# Fitting a nanobody to the helical face and strand edge of an EthD domain

This site mixes hydrophobic side chains with carboxylates, on a helical surface that runs through a loop to the edge of a strand. A binder has to cover the nonpolar patches, accommodate the acids between them and meet the exposed backbone with hydrogen bonds. The target is an EthD domain-containing protein from Helotiales, possibly just one domain of it, and the binder is a 123-residue nanobody. All structures and binding effects here are model predictions, and experiments might show otherwise.

Target: MTGIATIFYPADATFNLAHYRDKHMPLVLSLWKDIGLSHYFITEMDPECGYCMQVILLWDNIDHFREALESPSAETLMADVPNFSDKGPVILFGTQVGSSK

Starting nanobody: QVQLVESGGGLAQAGGSLRLSCAASGRDISEFVAAWFRQPPGKEREFVAAGDGDGESTYYADSVKGRFTISRDNAKNTVYLQMNSLKPEDTAVYYCAALDVAALRRGNSPIYWGQGTQVTVSS

In silico complex, binder last:
Amino acid sequence: MTGIATIFYPADATFNLAHYRDKHMPLVLSLWKDIGLSHYFITEMDPECGYCMQVILLWDNIDHFREALESPSAETLMADVPNFSDKGPVILFGTQVGSSK
Amino acid sequence: QVQLVESGGGLAQAGGSLRLSCAASGRDISEFVAAWFRQPPGKEREFVAAGDGDGESTYYADSVKGRFTISRDNAKNTVYLQMNSLKPEDTAVYYCAALDVAALRRGNSPIYWGQGTQVTVSS
């Protein structure tokens, strides 16, 4: 069953989109594609929503995302966060239970 | 919930060396990815270096690669930045940061910041 992870960065973060889009997210995919990550979608948020950036991660199973967060690769990815954000992420995740298509 | 205090800044000559320290209290620094940032005069704060919780993976800004080394001593609850071959462009306030890796599983990974230490490199 498809797992969905949603990651947000706060609106007041000093955020480097170029690094996030061109370096960080490709690194995420390279580390996690073989353990269940299939796609990501980056959204620049309206700041009135309280967040400046969102990414949606599609997983073949949400348990694989949980395992990825506990692995050494999560520390590698967290070490890169300072390159694009002075604020940490908020992470929400679950299993997709419906869709229109 | 972790407090970070930087020290070891000061005046250095171009080509010289300094070692910065970041003492952590309240929690063990081994629980965190540790990072150094700097803010040059009149510029935005920029990334310098980061190391994971066990210190095996390290990351450096291109401008400092080969000159700066991040390290840690978990027994002293302290993170270091060894700065060699200093250049005038290394002049900045240097900040220590800690990223809470364990909090990722709880859906939030805050960044904790120190108050900074001034490094000045003269030619």
């Amino acid at each position: 069953m498809t797992g969905i992870a949603t990651i947000f960065y706060p609106a007041d973060a000093t955020f480097n989109l170029a690094h996030y889009r061109d370096k960080h997210m490709p690194l995420v995919l390279s580390l996690w594609k073989d353990i269940g990550l299939s796609h990501y979608f980056i959204t620049e948020m309206d700041p009135e929503c309280g967040y400046c950036m969102q990414v949606i991660l599609l997983w073949d199973n949400i348990d694989h995302f949980r395992e990825a967060l506990e692995s050494p690769s999560a520390e590698t990815l967290m070490a890169d966060v300072p390159n694009f954000s002075d604020k940490g992420p908020v992470i929400l995740f679950g299993t997709q239970v419906g869709s229109s298509k | 919930q972790v407090q970070l205090v930087e020290s070891g800044g000061g005046l250095a000559q171009a080509g010289g060396s300094l070692r910065l320290s970041c003492a952590a209290s309240g929690r063990d620094i081994s629980e965190f990815v540790a990072a150094w940032f700097r803010q040059p005069p009149g510029k935005e704060r920029e990334f310098v270096a980061a190391g994971d919780g066990d210190g095996e993976s390290t990351y450096y800004a291109d401008s400092v690669k080969g000159r700066f080394t991040i390290s840690r001593d978990n027994a002293k609850n302290t993170v270091y930045l060894q700065m060699n071959s200093l250049k005038p462009e290394d002049t900045a306030v240097y900040y220590c940061a800690a990223l809470d890796v364990a909090a990722l599983r709880r859906g939030n990974s805050p960044i904790y910041w120190g108050q900074g230490t001034q490094v000045t490199v003269s030619s």

Numbering is sequential along each chain and follows no antibody scheme. At the start, the nanobody's CDR1 and CDR2 lie against the target's helical stretch from Glu75 to Ala79, and its framework covers target Pro82, Asn83 and Asp86. CDR3 reaches from the helical surface to the strand at target Ile91. Every mutation is in the nanobody, and each candidate is compared with the parent, the best design up to that point.

## G53R + I111G

In CDR2, Gly53 makes a backbone hydrogen bond to target Glu75, while Ile111 in CDR3 lies against the target loop at Asp86, Lys87 and Gly88. The candidate is a far poorer predicted binder and has no reliable docked position. Crowding at 53 or lost packing at 111 could be responsible, and the pair cannot be separated here.

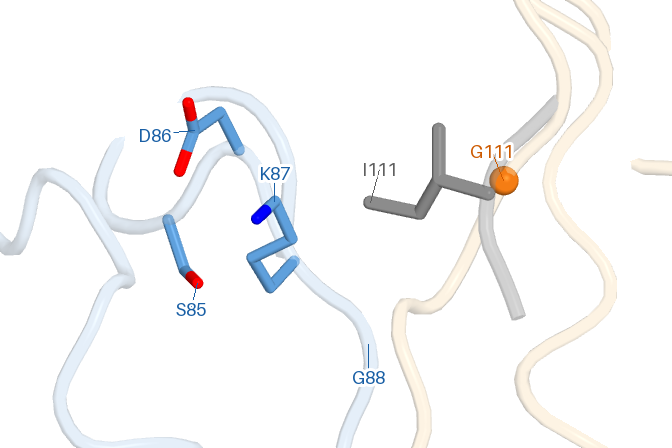
I111G with the variant laid onto the parent's pose near target Asp86, Lys87 and Gly88, showing the old side chain in gray, the new in orange and target residues in blue. These views use one predicted model apiece and draw its polar contacts as dashes; the text follows the consensus of the predictions, so the two can differ.

## I111K

Lysine replaces the same isoleucine against the target's Asp86 to Gly88 loop. Predicted binding is greatly reduced, again without a well-defined complex. Although Asp86 might seem to invite a positive charge, target Lys87 is next to it, and this position probably needs nonpolar bulk.

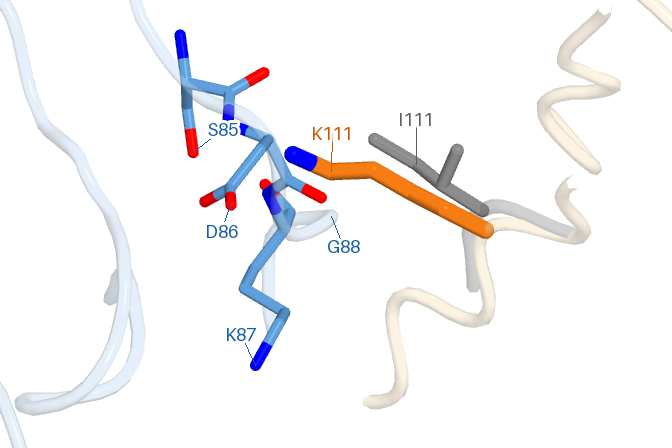
I111K, with the variant laid onto the parent's pose beside target Ser85 to Gly88.

## D52S

Asp52 in CDR2 presses against target Glu75, putting two negative charges close together. Serine is predicted to strengthen binding, and D52S is carried forward. Ser52 only grazes target Glu75 and Ala79, and the nanobody's Tyr59 gains contact with target Asp80. Relief of charge repulsion is the likely benefit.

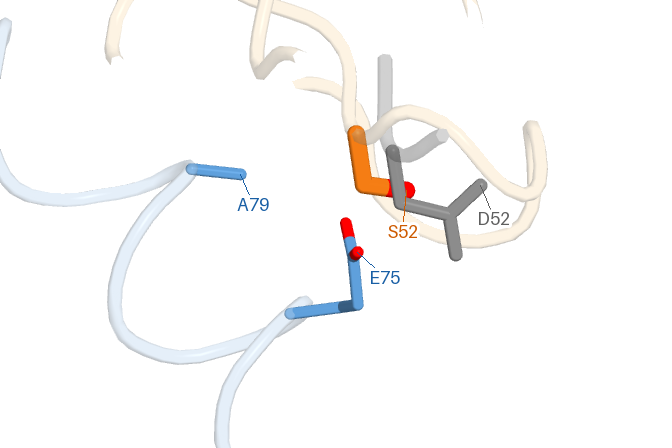
D52S beside target Glu75 and Ala79.

## Y59H + S109R

Tyr59 in CDR2 hydrogen-bonds to the backbone of target Thr76 and rests on Ala79, Asp80 and Asn83. Ser109 in CDR3 sits against target Pro89, sharing a backbone hydrogen bond with it. The candidate comes out far behind in the prediction, with no dependable pose. Histidine may lack tyrosine's reach, or arginine may disturb the backbone pairing.

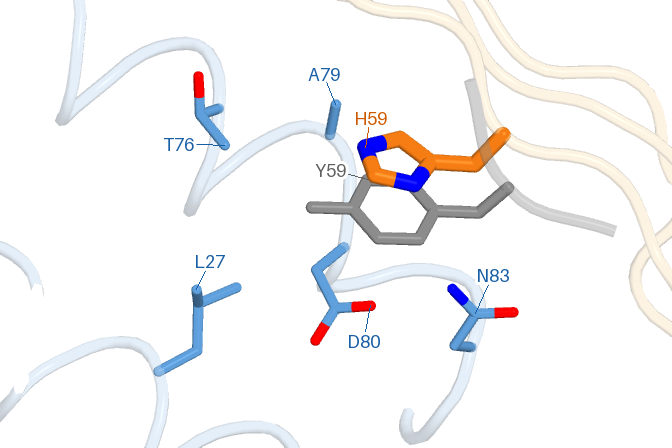
Y59H near target Thr76, Ala79, Asp80 and Asn83.

## A50Y + L104I

Ala50 in CDR2 touches target Pro82, and Leu104 in CDR3 lies on target Leu69 and Met78. Together these mutations are predicted to weaken binding considerably. Ile104 keeps both contacts and adds Ile91, while Tyr50 reaches target Thr76 and Ala79, hydrogen-bonding to the threonine. However, the nanobody shifts, pulling its Val33 off target Met78 and Ala79 and its Ala35 off Pro82. The bulky ring may be wedging the surfaces apart, though neither mutation is tested alone.

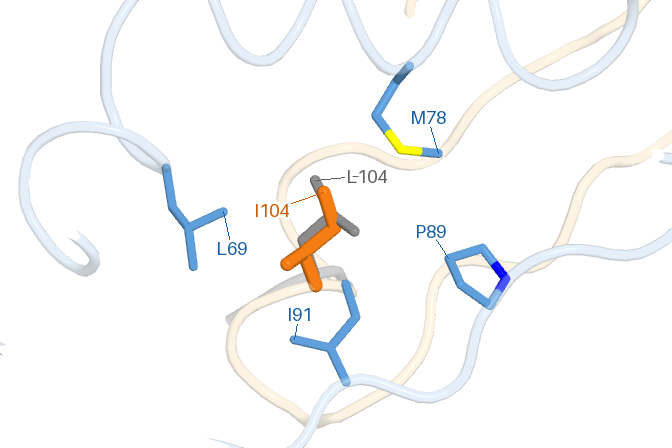
L104I among target Leu69, Met78, Pro89 and Ile91.

## D54E + Y59D

Asp54 in CDR2 sits near the like charge of target Glu75, and Tyr59 spans the helix from Thr76 to Asn83. This candidate is a poorer predicted binder. Glu54 hardly meets Glu75, while Asp59 hydrogen-bonds to target Asn83 but brings its charge close to Asp80. Trading the ring for another repulsive pair plausibly accounts for the loss, although Glu54 may contribute.

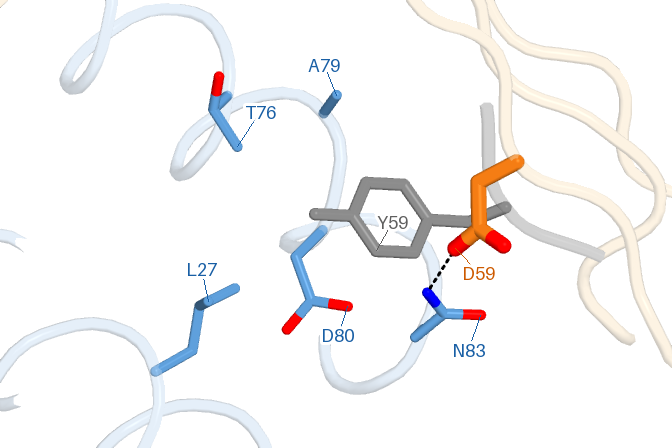
Y59D near target Thr76, Ala79, Asp80 and Asn83.

## G53K

This mutation puts a positive side chain at Gly53, whose backbone bonds to target Glu75. Predicted binding is reduced. Lys53 only brushes the glutamate, with neither a salt bridge nor the old hydrogen bond. Contacts elsewhere rearrange, with the nanobody's Val33 leaving target Met78 for Glu75. Taken with the earlier arginine candidate, this suggests that the loop has trouble fitting a long side chain here.

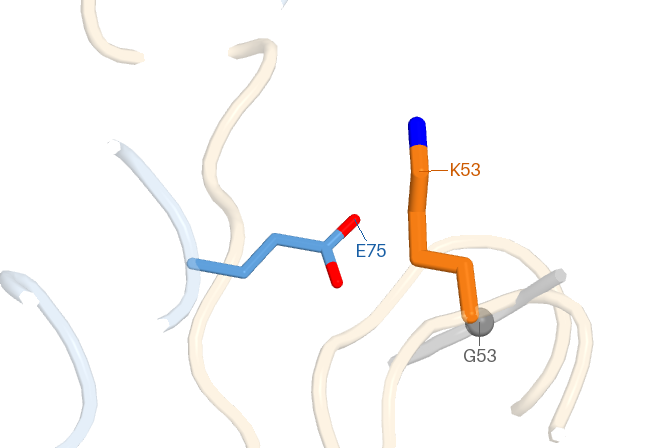
G53K near target Glu75, with the old binder laid onto the new pose.

## Y59K

Here lysine replaces Tyr59, which bonds to target Thr76 and covers Ala79, Asp80 and Asn83. The candidate falls behind in the prediction. Lys59 finds no lasting partner despite the nearby Asp80, and the nanobody loosens its hold on target Met78 and Pro82. A flexible charged chain apparently cannot replace a ring that both packs and hydrogen-bonds.

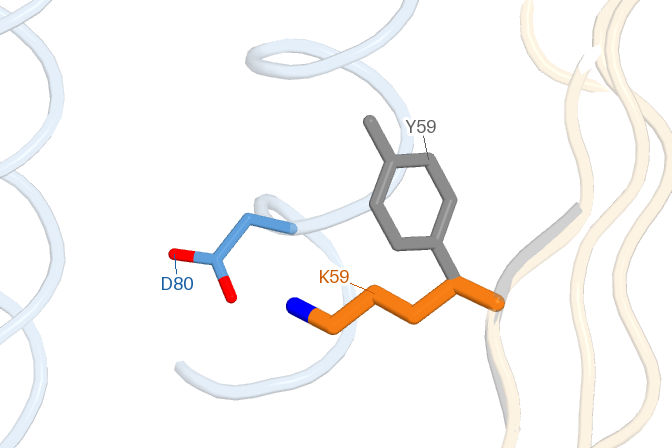
Y59K near target Asp80, with the old binder laid onto the new pose.

## G107M + S109D

In CDR3, Gly107 and Ser109 pair their backbones with target Ile91 and Pro89, respectively. Predicted binding drops sharply, and no convincing complex forms. Side chains do not make these bonds, but added bulk or charge could keep the backbone from lining up with the strand edge. Either mutation might do this.

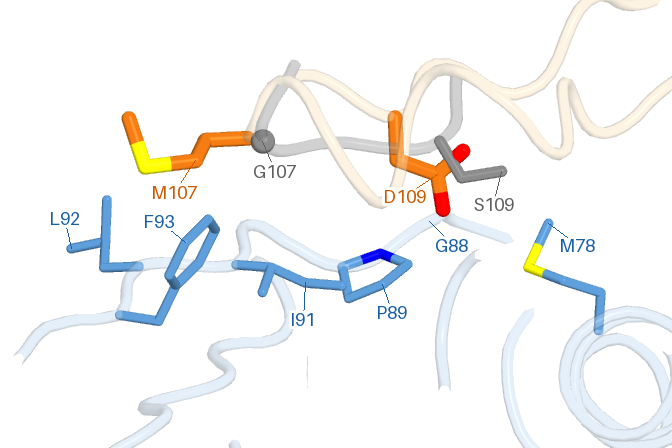
G107M and S109D near target Gly88, Pro89, Ile91 and Phe93.

## G51A

Gly51 in CDR2 makes only glancing contact with target Ala79. Adding a methyl group is predicted to weaken binding. Ala51 has no persistent target contact, and the nanobody's Phe37, Ala50 and Tyr59 lose touch with target Asp86, Pro82 and Asp80, respectively. The effect is probably indirect, through the shape of CDR2.

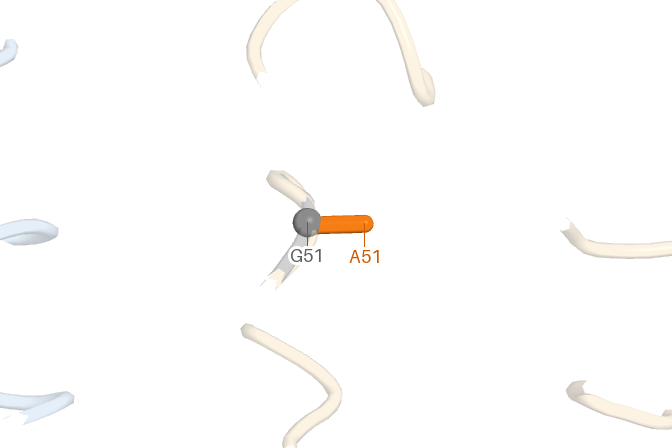
G51A, with the old binder laid onto the new pose and no target residue close enough to draw.

## S52Y

Ser52, which skims target Glu75 and Ala79, becomes tyrosine. The result is a poorer predicted binder. Tyr52 lies against Glu75 and hydrogen-bonds to it, but the backbone bond from the nanobody's Gly53 disappears. The ring seems to displace an existing interaction, so both aspartate and tyrosine point toward a small, neutral residue here.

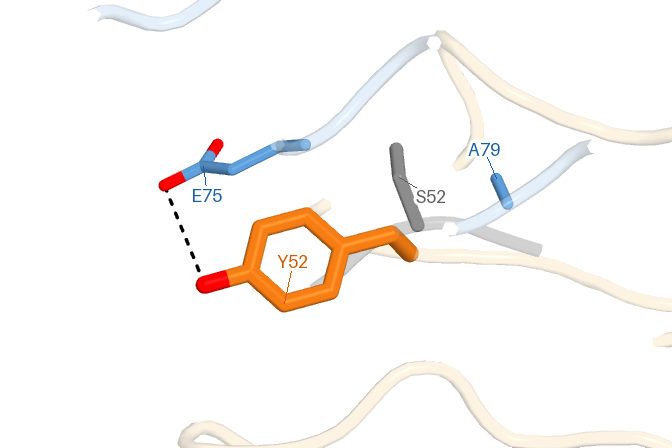
S52Y beside target Glu75 and Ala79.

## R105S

Arg105 in CDR3 forms a salt bridge with target Glu70 in the parent. With serine, predicted binding is improved, and this candidate becomes the parent. Ser105 has only faint contact with target Leu69 and Glu70, so the contacts do not explain the gain. Perhaps the salt bridge never repaid the cost of ordering and desolvating the arginine.

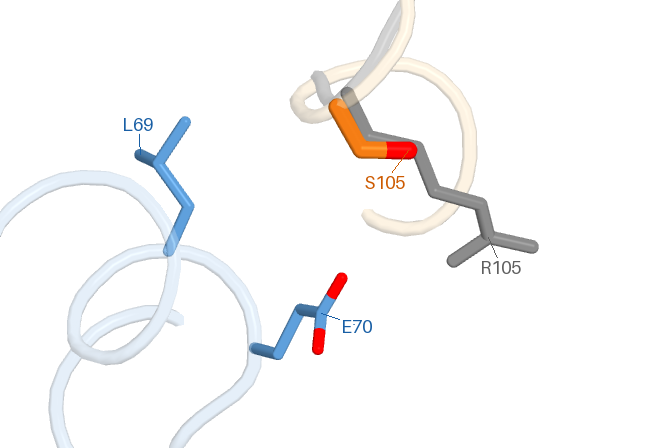
R105S beside target Leu69 and Glu70.

## L104P + R106G

Leu104 rests on target Leu69 and Met78, while Arg106, also in CDR3, has no consistent partner. The candidate comes out ahead in the prediction, and both mutations are kept. Pro104 lightly touches target Leu69 and Phe93, Gly106 grazes Ile91, and the nanobody's Leu99 exchanges Pro82 for Met78. With so little direct contact, a more suitable loop shape is a plausible cause, though neither mutation can be credited alone.

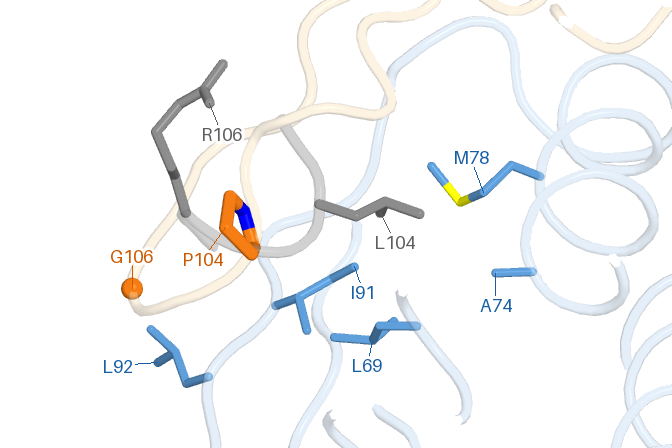
L104P and R106G near target Leu69, Met78 and Ile91.

## S57N + Y59W

Ser57 in CDR2 touches and hydrogen-bonds to target Thr76. Tyr59 bonds to the backbone of the same threonine and covers Ala79 and Asp80. Predicted binding is much reduced, and the nanobody has no settled placement. Tryptophan is aromatic but larger and lacks the hydroxyl, so the two mutations may together disrupt the bonding around Thr76.

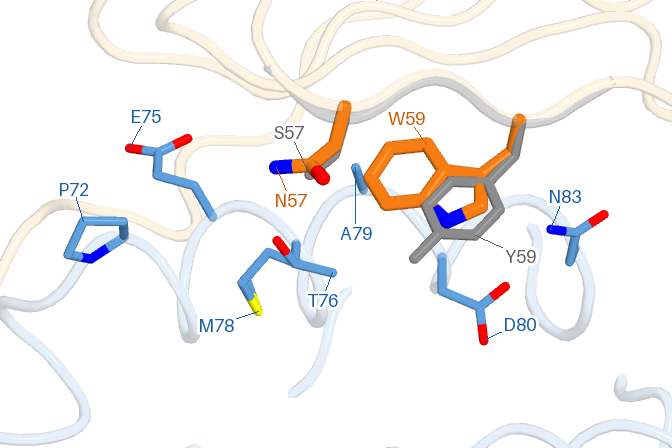
Y59W and S57N, with the variant laid onto the parent's pose near target Thr76, Ala79 and Asp80.

## V33I + Y59S

Val33 in CDR1 lies on target Met78 and Ala79, and Tyr59 contacts Thr76, Ala79 and Asp80. This is a much poorer predicted binder. Ile33 retains valine's contacts, whereas Ser59 makes only a hydrogen bond to target Asn83, and the nanobody's Ser57 stops resting on Thr76. Loss of the tyrosine is the likelier cause, though the isoleucine may share it.

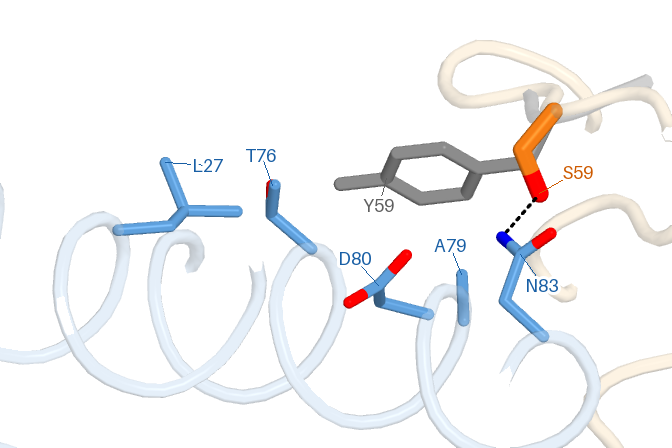
Y59S near target Thr76, Ala79, Asp80 and Asn83.

## L99I

Leu99 in CDR3 sits against target Met78 and Val81. Its isomer is predicted to weaken binding substantially. Ile99 contacts Pro82 instead, the nanobody's Ala50 leaves that proline, and the salt bridge from framework Arg45 to target Asp86 is lost. Branching closer to the backbone probably changes how the whole nanobody seats.

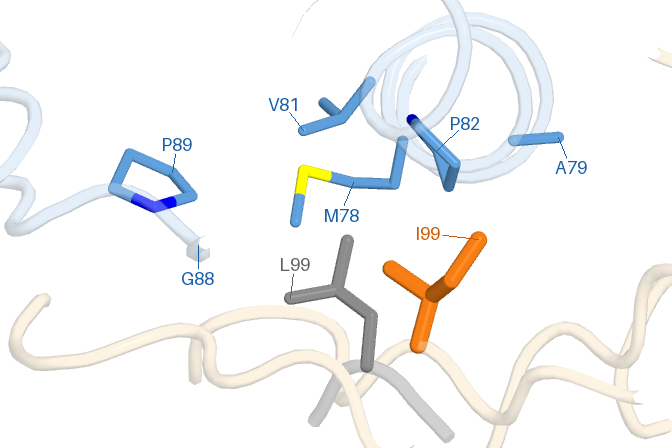
L99I among target Met78, Val81 and Pro82.

## V101Y + I111M

In CDR3, Val101 touches target Met78, and Ile111 lies along Asp86, Lys87 and Gly88. The candidate is a better predicted binder, and both mutations are retained. Tyr101 covers Ala74 as well as Met78, and Met111 stays on Asp86 and Lys87. The nanobody's Phe37, Ala103 and Ser109 gain contacts with target Asp86, Leu69 and Gly88, respectively, while Leu99 leaves Met78. Broader helix coverage and a flexible nonpolar chain on the loop could each contribute.

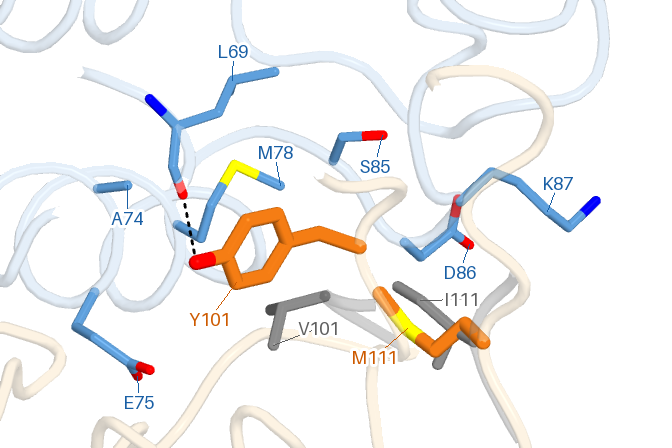
I111M and V101Y near target Ala74, Met78, Asp86 and Lys87.

## The resulting design

The best design overall carries D52S + V101Y + L104P + R105S + R106G + I111M. It is a far better predicted binder than the starting nanobody, and its interface is modelled with confidence.

Final nanobody: QVQLVESGGGLAQAGGSLRLSCAASGRDISEFVAAWFRQPPGKEREFVAAGSGDGESTYYADSVKGRFTISRDNAKNTVYLQMNSLKPEDTAVYYCAALDYAAPSGGNSPMYWGQGTQVTVSS

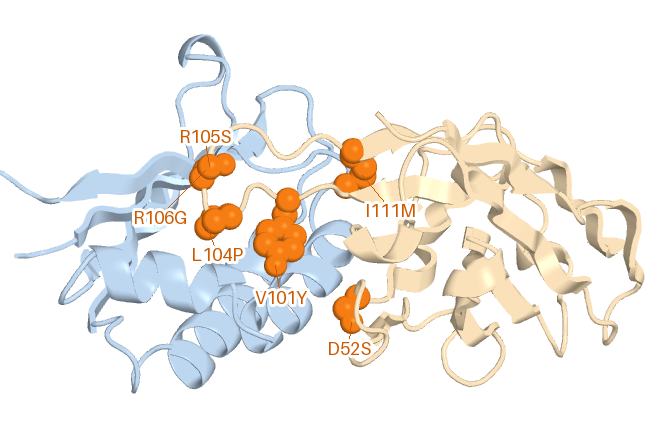
The whole final complex, with the target in pale blue, the binder in pale orange and the side chains that differ from the start as orange spheres.

## What this target wants from a binder

The predictions favor closely fitted nonpolar cover over target Met78, Ala79, Val81 and Pro82. The nanobody supplies it with Val33, Ala35, Phe37, Phe47, Ala50, Leu99 and Tyr101, and shape matters enough that isoleucine does not substitute for leucine at 99. At the target's Asp86 loop, the favored arrangement has a salt bridge from Arg45, packing from Trp113 and a nonpolar chain such as methionine or isoleucine at 111.

Along the acidic side of the helix, the predictions favor a compact CDR2, with glycines at 51 and 53 and a small, neutral residue at 52. Ser57 and Tyr59 hydrogen-bond to target Thr76, and every candidate that replaces the tyrosine falls behind, although only lysine is tested alone. At the strand edge, Gly107 and Ser109 pair their backbones with target Ile91 and Pro89, and the preceding CDR3 stretch does well with proline, serine and glycine at 104 to 106.

The predictions argue against an acid at 52, extra bulk at 51 to 53, and adding positive charge simply because a carboxylate is close. Lysine at 53, 59 or 111 reduces predicted binding, and removing the arginine at 105 improves it despite the lost salt bridge.